Client: What is the target, and where does the binder sit on it?

Consultant: It is a YppE family protein from Bacillaceae, possibly a single domain of it. The site is largely helical, mixing aromatic and aliphatic side chains with charged ones.

Client: The target sequence is: MTHEELNKLIELTKQLREFNDASRKQYTTYTIKEGFTADFYTDVKPFADRVFMTANPWKELAEQWVKEYRPKYVYTMQLSNAYDQLLETSVAAFQKDTKSKRFIDTIKSIDYLLDTVLIQIKQHNK

The starting binder, a 113-residue nanobody, is: DVQLQASGGGSVQAGGSLRLSCVASQNIFDFWAMGWYRQVPGSQRERVALIKDDRTVYAGSVEGRFTISRDNAKNSIYLQMNNLKPEDSAVYYCRALRFNVYWGQGTQVTVSS

Structure prediction before any mutation:
């Protein structure tokens, strides 16, 4: 991978970490409150679309990085799972019926993977 | 309640083609994304293709051979599978996402040498 591609991967990974935190905050701060409702097209879709548009190039670059560098503790199946989970949580964060424990555990799993990617990139750059 | 009905599976020789169909019980404009997954016994389900608005995403193993499409008037998505390989043998599931994940029942695809 070029230096520019690695920097892009870092940036996209950080953006997804921020989006994952935004999903958690949406759910814990607003969605679970009595009386909360969301409009799919004005509230949910704009946010979920940004997650989707960031996650696509991230998945491509992260898979390329794993194949070229074979970092410890990061495998292509984990990247594929995190991609699906990012998309799912970005919409589920707005639904009151979302199971709280499962949602929070998924958020934590995504955070762990994204943080591991950032750590492993720094170790390979040294 | 959302129901997805997948069909079009079957047996085919390597190099052949199949077209899978998935019909939704409601307007597919209401879903944020739809897609196809496949599963071989003993393995995790694998995303094969995803469609969201006018964008498509494919697994690397099927890119260039498979095409996902949708027909909003028929509340359906399709998976055109060309140049099939024995490794493509699996149960194929359609999936829709809005607030929850909705799965169809599987349709078996078997590709023989």
């Amino acid at each position: 991978m070029t230096h520019e591609e690695l920097n892009k991967l870092i940036e996209l990974t950080k953006q997804l970490r921020e989006f994952n935190d935004a999903s958690r905050k949406q759910y814990t701060t607003y969605t679970i409150k009595e009386g909360f409702t969301a409009d799919f097209y004005t509230d949910v879709k704009p946010f979920a679309d940004r997650v989707f548009m960031t996650a696509n190039p991230w998945k491509e670059l992260a898979e390329q990085w794993v194949k070229e560098y074979r970092p410890k503790y990061v495998y292509t199946m984990q990247l594929s799972n995190a991609y699906d989970q990012l998309l799912e949580t970005s919409v589920a964060a707005f639904q009151k019926d979302t199971k709280s424990k499962r949602f929070i555990d998924t958020i934590k799993s995504i955070d762990y993977l994204l943080d591991t990617v950032l750590i492993q990139i720094k170790q390979h750059n040294k | 309640d959302v129901q997805l009905q997948a069909s079009g599976g079957g047996s085919v020789q390597a190099g052949g083609s199949l077209r899978l169909s998935c019909v939704a019980s409601q307007n597919i404009f209401d879903f944020w994304a739809m897609g196809w997954y496949r599963q071989v016994p003993g393995s995790q389900r694998e995303r094969v293709a995803l469609i969201k608005d006018d964008r498509t995403v494919y697994a690397g193993s099927v890119e260039g051979r498979f095409t996902i499409s949708r027909d909003n008037a028929k509340n359906s998505i399709y998976l055109q599978m060309n140049n099939l390989k024995p490794e493509d043998s699996a149960v194929y599931y359609c999936r829709a996402l809005r607030f929850n994940v909705y799965w169809g029942q599987g349709t078996q695809v078997t590709v023989s040498s």

Consultant: Numbering runs sequentially along each chain, with no antibody scheme. All structures and binding effects here are model predictions, so experiments might show otherwise.

Client: Mutations always refer to the binder. Characterise the binding outcome of p.Asp30Asn in CDR1, where the aspartate grazes target Phe40 and Tyr41.

Consultant: Binding is predicted to be impaired. Asparagine brushes only Tyr41, and binder Leu97 loses target Val91. Such faint local contacts don't explain the drop.

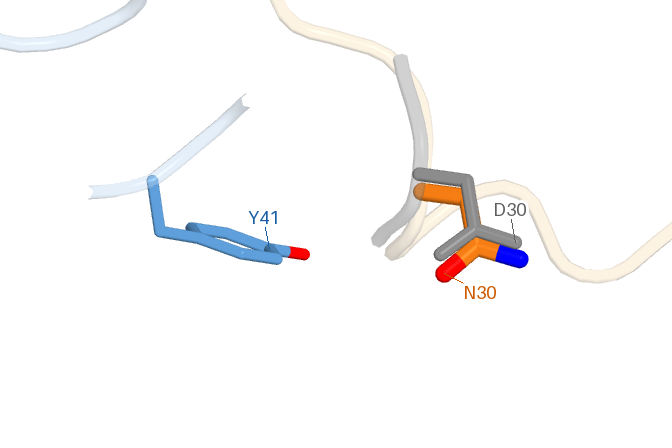
p.Asp30Asn beside target Tyr41, with the old side chain gray, the new one orange and target residues blue. The close-ups each come from a single predicted structure, whose polar contacts are dashed; the text goes by what most predictions agree on, which may be fewer bonds.

Client: Say whether p.Asp30Asn with p.Lys52Leu raises binding. In CDR2, Lys52 lies against target Asp49 and Phe52 and forms a salt bridge with Asp49, near the like-charged Lys45.

Consultant: It doesn't; predicted binding falls. Leucine keeps only Phe52, which binder Leu50 loses, and Asn30 again brushes Tyr41. Losing the salt bridge may hurt, but p.Asp30Asn is already unfavorable alone.

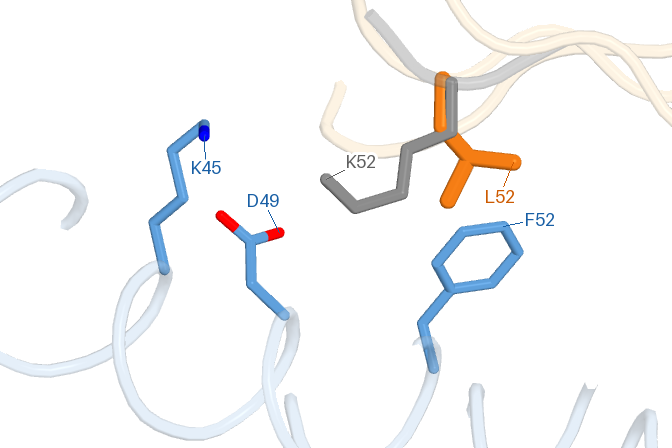
p.Lys52Leu with target Lys45, Asp49 and Phe52.

Client: Should p.Phe29Ser with p.Arg55Lys keep, gain or lose binding? Phe29 in CDR1 skims target Tyr41, and Arg55 in CDR2 rests on target Phe52 and Met53.

Consultant: It is predicted to gain, and becomes the working design, the basis for further mutations. Both new residues keep those contacts, while binder Asn100 gains a hydrogen bond to target Gln95. Shedding a little-used hydrophobic ring may help, but neither mutation can be credited separately.

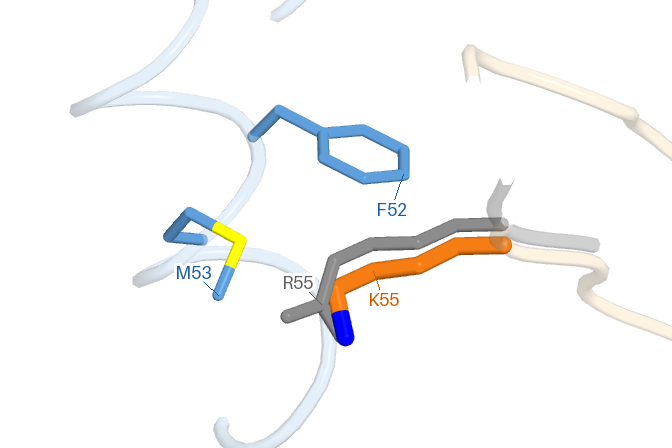
p.Arg55Lys with target Phe52 and Met53.

Client: Does p.Leu97Tyr outperform the working design? This CDR3 leucine leans on target Glu88.

Consultant: No, it is predicted to underperform. Tyrosine hardly reaches Glu88, and binder Arg98, Phe99 and Asn100 lose target Phe40, Phe94 and Gln95, respectively. The larger ring probably unsettles the loop.

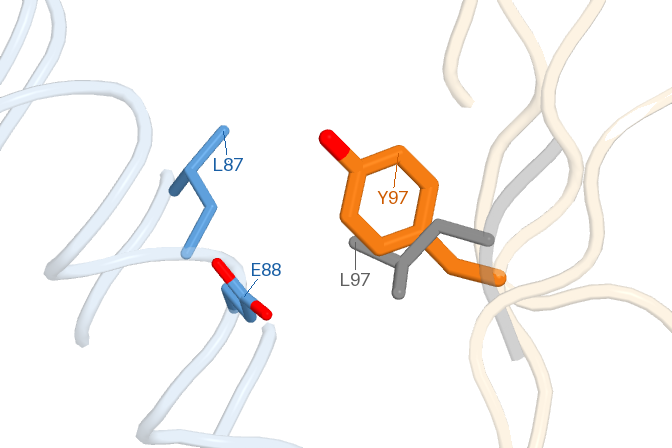
p.Leu97Tyr with target Leu87 and Glu88.

Client: Characterise p.Lys55Asn with p.Val57Leu. Lys55 contacts target Phe52 and Met53, while Val57, also in CDR2, grazes target Asn56, Lys59 and Tyr83.

Consultant: Predicted binding is severely impaired. Leu57 reaches Phe52 and Tyr83, but Asn55 lets go of Met53. Binder Arg47 loses its hydrogen bond to target Ser80, and CDR3 loses contacts with Glu88 and Phe94. A shorter residue at 55 or a bulkier one at 57 may shift the whole fit.

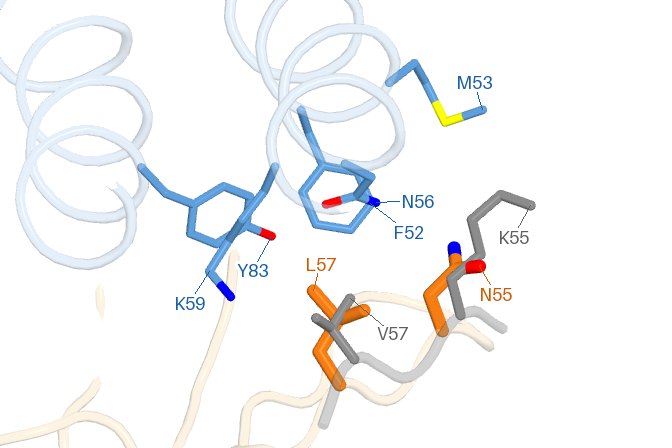
p.Val57Leu and p.Lys55Asn with target Phe52, Met53, Asn56, Lys59 and Tyr83.

Client: Say whether p.Asp30Thr raises binding. Asp30 now just brushes target Tyr41.

Consultant: It doesn't; predicted binding is about flat, so Asp30 stays. Threonine touches Tyr41 just as lightly. The negative charge seems dispensable, so its removal is unlikely to explain the asparagine result.

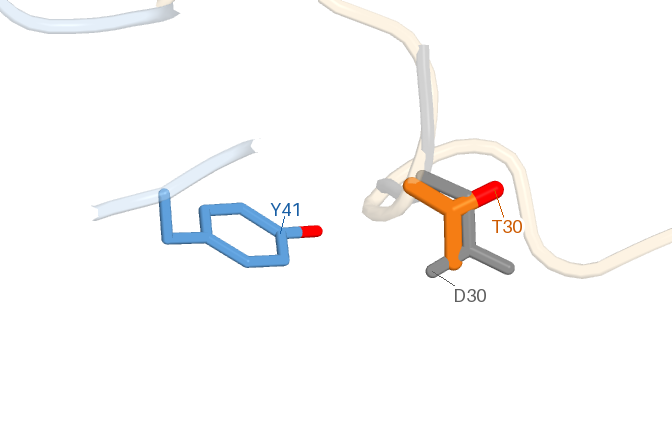
p.Asp30Thr beside target Tyr41.

Client: What is expected of p.Asp53Glu with p.Val57Ile? Asp53 in CDR2 forms a salt bridge with target Lys45, near the like-charged Asp49, and Val57 skims target Asn56, Lys59 and Tyr83.

Consultant: It is likely to lose a great deal of binding. Glu53 keeps the salt bridge, Ile57 meets Phe52, and binder Asn100 settles against Gln95. However, binder Leu50, Lys52 and Lys55 lose their packing against target Phe52, Asp49 and Met53, respectively. CDR2 may have little room for extra bulk, though either mutation could be responsible.

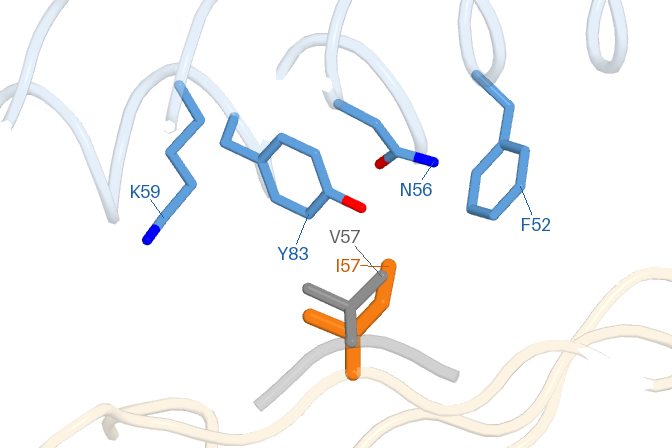
p.Val57Ile with target Phe52, Asn56, Lys59 and Tyr83.

Client: Does p.Leu50Gly outperform the working design? Leu50 in CDR2 sits against target Phe52.

Consultant: No, it is predicted to underperform badly, and the complex cannot be modelled reliably. Glycine presumably leaves a hydrophobic gap and loosens the backbone.

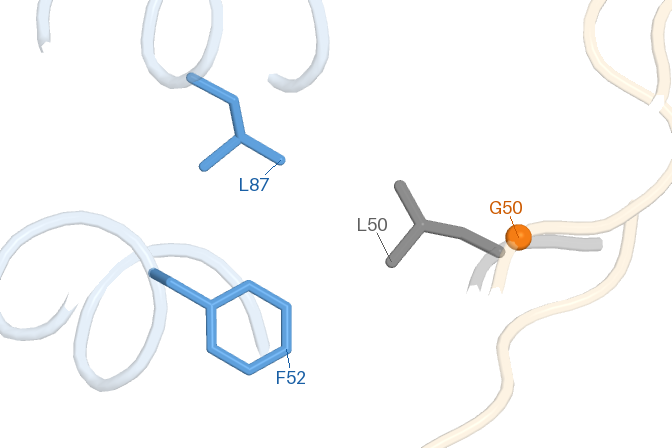
p.Leu50Gly with target Phe52 and Leu87.

Client: Characterise p.Phe99Tyr. This CDR3 ring nestles among target Phe40, Val44, Phe94 and Gln95.

Consultant: Predicted binding improves, and the mutation joins the working design. Tyrosine keeps all those neighbors, although binder Lys52 packs less against target Asp49. The hydroxyl may suit the patch's polar edge, but no new hydrogen bond appears to support that.

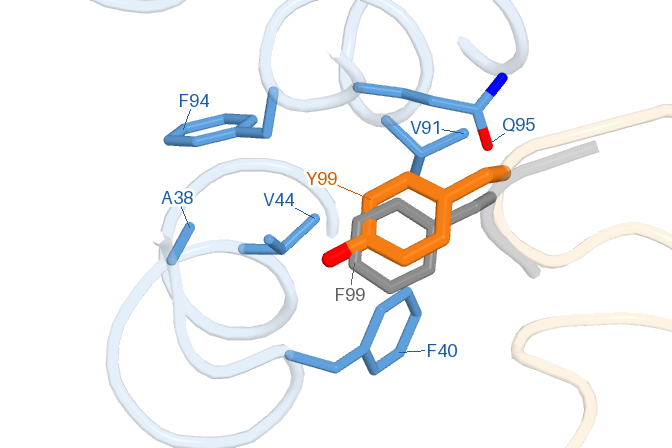
p.Phe99Tyr with target Ala38, Phe40, Val44, Val91, Phe94 and Gln95.

Client: Say whether p.Ala33Val raises binding. Ala33 in CDR1 has no lasting contact with the target.

Consultant: It does in the predictions, and is carried forward. Valine makes no steady contact either, but binder Trp32 gains target Lys45, binder Arg47 bonds to the backbone of target Ser80, and binder Leu50 trades Phe52 for Tyr83. It probably acts indirectly, repositioning the residues around it.

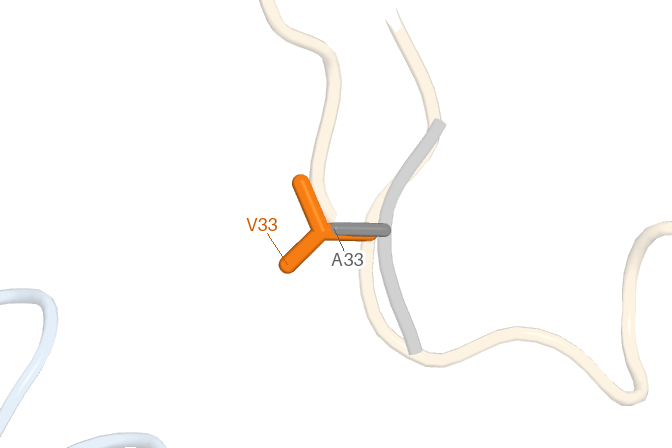
p.Ala33Val, with no target residue close enough to draw.

Client: Should p.Leu50Phe keep, gain or lose binding? Leu50 now rests on target Tyr83.

Consultant: A heavy loss is expected. The ring touches both Tyr83 and Leu87, but binder Lys55 loses target Phe52. Taken with the glycine result, this suggests a space that fits a medium-sized side chain.

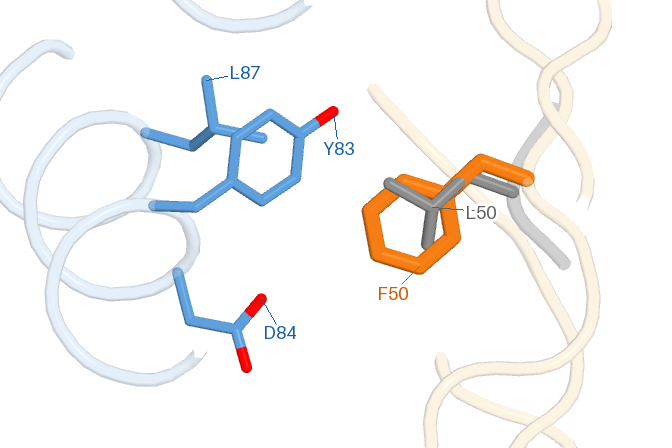
p.Leu50Phe with target Tyr83, Asp84 and Leu87.

Client: Does p.Ser29Asp with p.Tyr58Met outperform the working design? Ser29 now hydrogen-bonds to target Tyr41 through its backbone, and Tyr58 in CDR2 grazes target Glu60.

Consultant: No, they are predicted to perform alike, so neither mutation is kept. Asp29 retains the bond, and Met58 has no steady partner. The tolerance plausibly reflects a backbone interaction at 29 and a marginal one at 58.

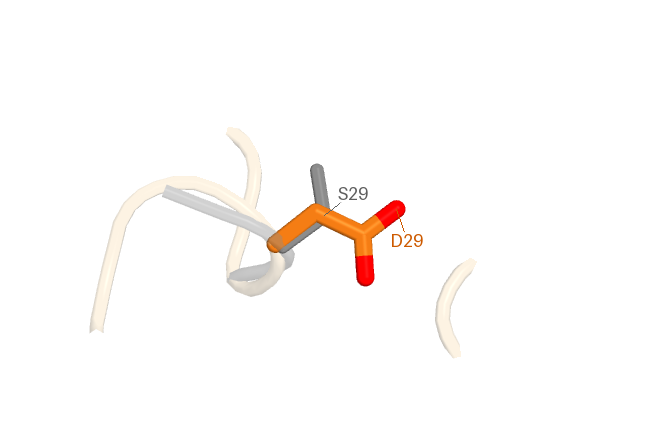
p.Ser29Asp, with no target residue near enough to show.

Client: Characterise p.Arg98Val with p.Tyr99Phe. In CDR3, Arg98 lies along target Phe40, and Tyr99 contacts Phe40, Val44, Phe94 and Gln95.

Consultant: Modelled binding is greatly impaired. Val98 only skims Phe40 and Val91, Phe99 loses Phe94, and binder Asn100 loses its hydrogen bond to Gln95. The variant undoes a favorable mutation, and valine may also be too short to cover Phe40.

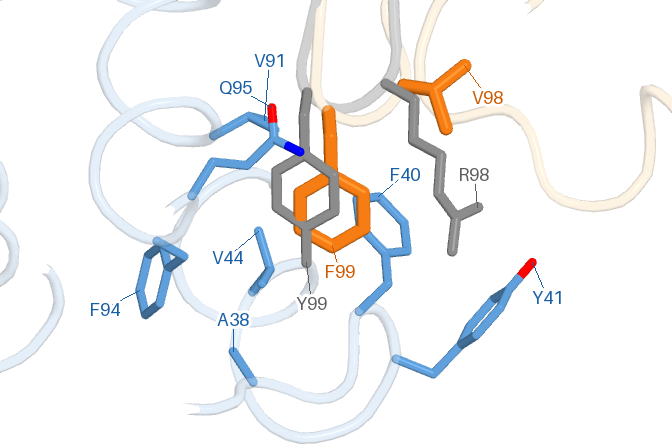
p.Tyr99Phe and p.Arg98Val with target Ala38, Phe40, Tyr41, Val44, Val91, Phe94 and Gln95.

Client: Say whether p.Lys52Val raises binding. Lys52 still pairs with target Asp49 and touches Phe52, close to Lys45.

Consultant: It doesn't; it sharply lowers predicted binding. Valine keeps Phe52 but offers Asp49 nothing. Leaving that carboxylate without this polar partner probably costs more than escaping repulsion from Lys45 saves.

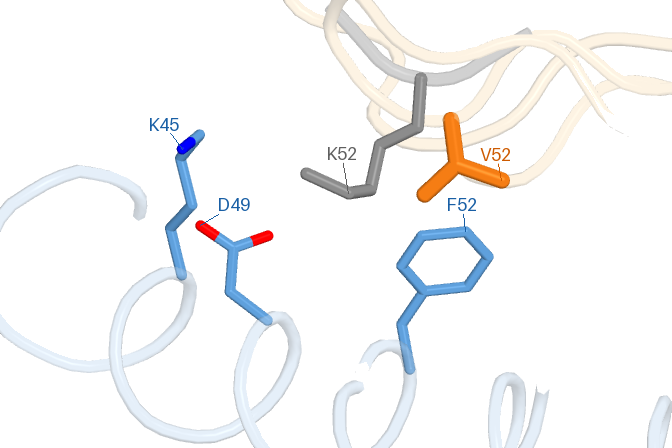
p.Lys52Val with target Lys45, Asp49 and Phe52.

Client: What is expected of p.Trp32Ile with p.Leu97Glu? Trp32 in CDR1 spans target Phe40, Lys45, Ala48, Phe52, Leu87 and Val91 and hydrogen-bonds to Asp49. Leu97 now contacts target Leu87, Glu88 and Val91.

Consultant: It is likely to lose much of its binding, and no trustworthy bound arrangement emerges. Isoleucine probably underfills the tryptophan's site, while glutamate would bring negative charge beside Glu88 and hydrophobic residues. Their effects cannot be separated.

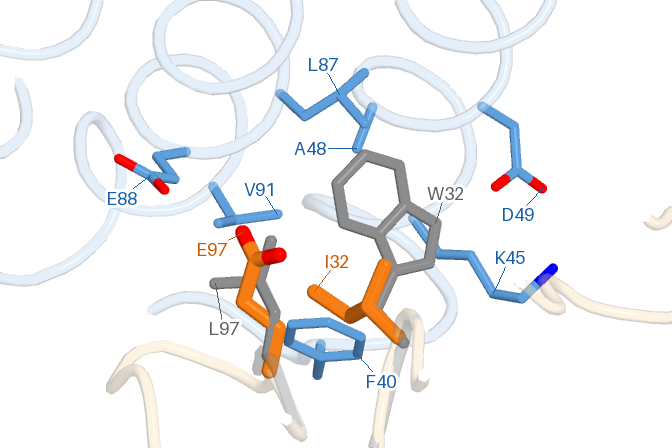
p.Trp32Ile and p.Leu97Glu laid onto the earlier design's pose, with target Phe40, Lys45, Ala48, Asp49, Leu87, Glu88 and Val91.

Client: Does p.Tyr99Leu outperform the working design? Tyr99 sits among target Phe40, Val44, Phe94 and Gln95.

Consultant: No, it is predicted to underperform. Leucine exchanges Phe94 for Val91. Binder Lys52 regains packing against Asp49, but binder Trp32, Gln44 and Leu97 lose target Lys45, Met77 and Leu87, respectively. An aromatic ring seems to span this patch better.

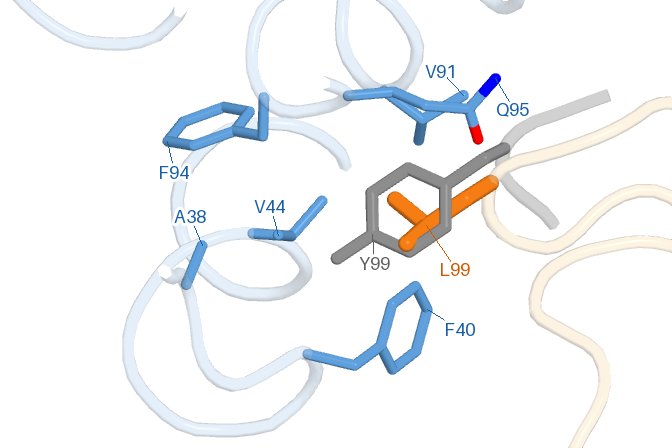
p.Tyr99Leu with target Ala38, Phe40, Val44, Val91, Phe94 and Gln95.

Client: Characterise p.Lys55Arg with p.Arg98Pro. Lys55 rests on target Phe52 and Met53, and Arg98 on target Phe40.

Consultant: Predicted binding is severely impaired, and the binder's placement becomes uncertain. Arginine at 55 is compatible with the starting interface, so proline distorting CDR3 is the likelier cause, though it is not isolated.

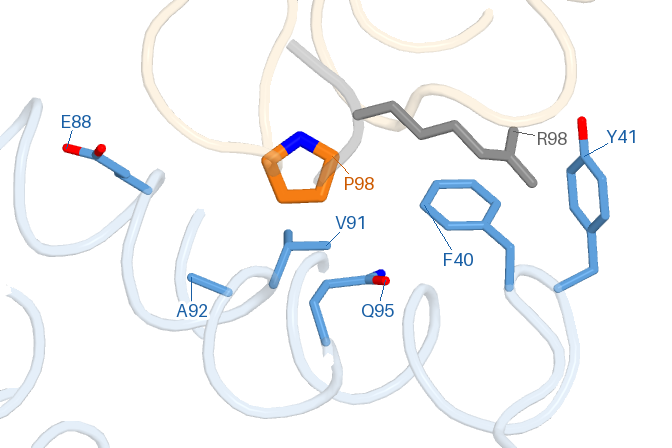
p.Arg98Pro with target Phe40, Tyr41, Glu88, Val91, Ala92 and Gln95.

Client: Say whether p.Trp32Phe with p.Lys52Asn raises binding. Trp32 fills the hydrophobic site stretching from target Phe40 to Phe52, which Lys52 also touches, and both interact with target Asp49.

Consultant: It doesn't; predicted binding is roughly level, and the working design stands. Phe32 keeps Ala48, Phe52, Leu87 and Val91 but loses Phe40, Lys45 and Asp49. Asn52 hydrogen-bonds to Asp49 and still touches Phe52. Binder Asp30 takes over from Ser29 in bonding to Tyr41, binder Val33 reaches Phe52, and binder Gln44 leaves Met77. An aromatic ring plus a neutral hydrogen-bond donor apparently suffices.

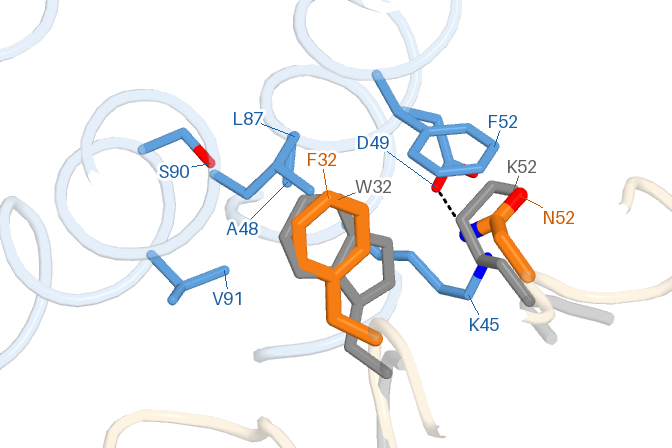
p.Trp32Phe and p.Lys52Asn with target Lys45, Ala48, Asp49, Phe52, Leu87, Ser90 and Val91.

Client: Should p.Tyr58Ala keep, gain or lose binding? Tyr58 only brushes target Glu60.

Consultant: It is likely to keep it, and Tyr58 stays. Alanine has no persistent contact, and binder Lys52 packs against Asp49 again. The ring appears to contribute little.

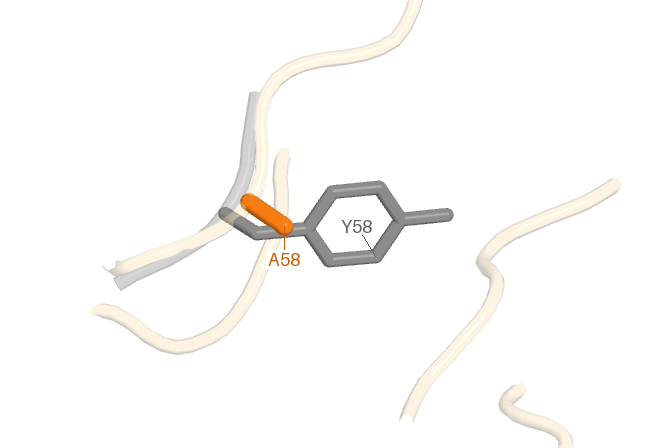
p.Tyr58Ala, with no target residue within drawing range.

Client: Which design is best overall?

Consultant: The one carrying p.Phe29Ser, p.Ala33Val, p.Arg55Lys and p.Phe99Tyr. It is predicted to bind far better than the start, with a confidently modelled interface.

Its sequence is: DVQLQASGGGSVQAGGSLRLSCVASQNISDFWVMGWYRQVPGSQRERVALIKDDKTVYAGSVEGRFTISRDNAKNSIYLQMNNLKPEDSAVYYCRALRYNVYWGQGTQVTVSS

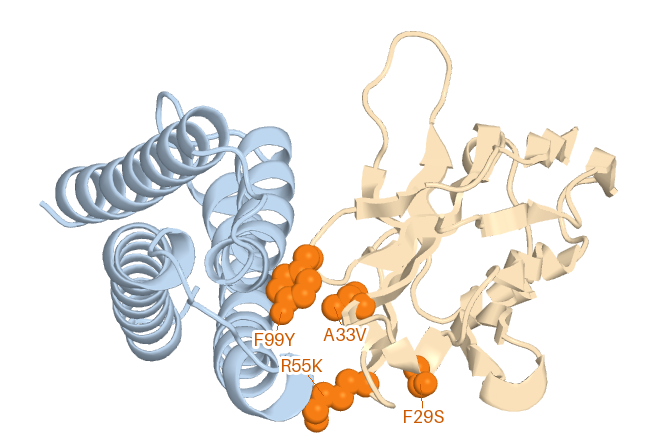
The whole final complex, with the target pale blue, the binder pale orange and the side chains that differ from the start as orange spheres.

Client: What does this target want from a binder?

Consultant: The predictions favor aromatic residues at binder position 32, against target Ala48, Phe52, Leu87 and Val91, and at 99, preferably tyrosine, against Phe40, Val44 and Phe94. They favor leucine at 50 and 97, valine over alanine at 33, and a polar partner at 52 for target Asp49. Long side chains at 55 and 98 appear useful for covering target Met53 and Phe40, though that evidence comes from paired mutations.

The best model also pairs binder Arg47 and Tyr37 with target Asp84, binder Asp53 with target Lys45, and binder Arg95 with target Glu88, none of them tested alone. Position 58 looks tolerant, and 30 accepts threonine but not asparagine. The predictions argue against aliphatic residues at 52, glycine at 50 and large rings at 50 or 97, and more tentatively against extra bulk at 53 or 57, glutamate at 97 and proline at 98.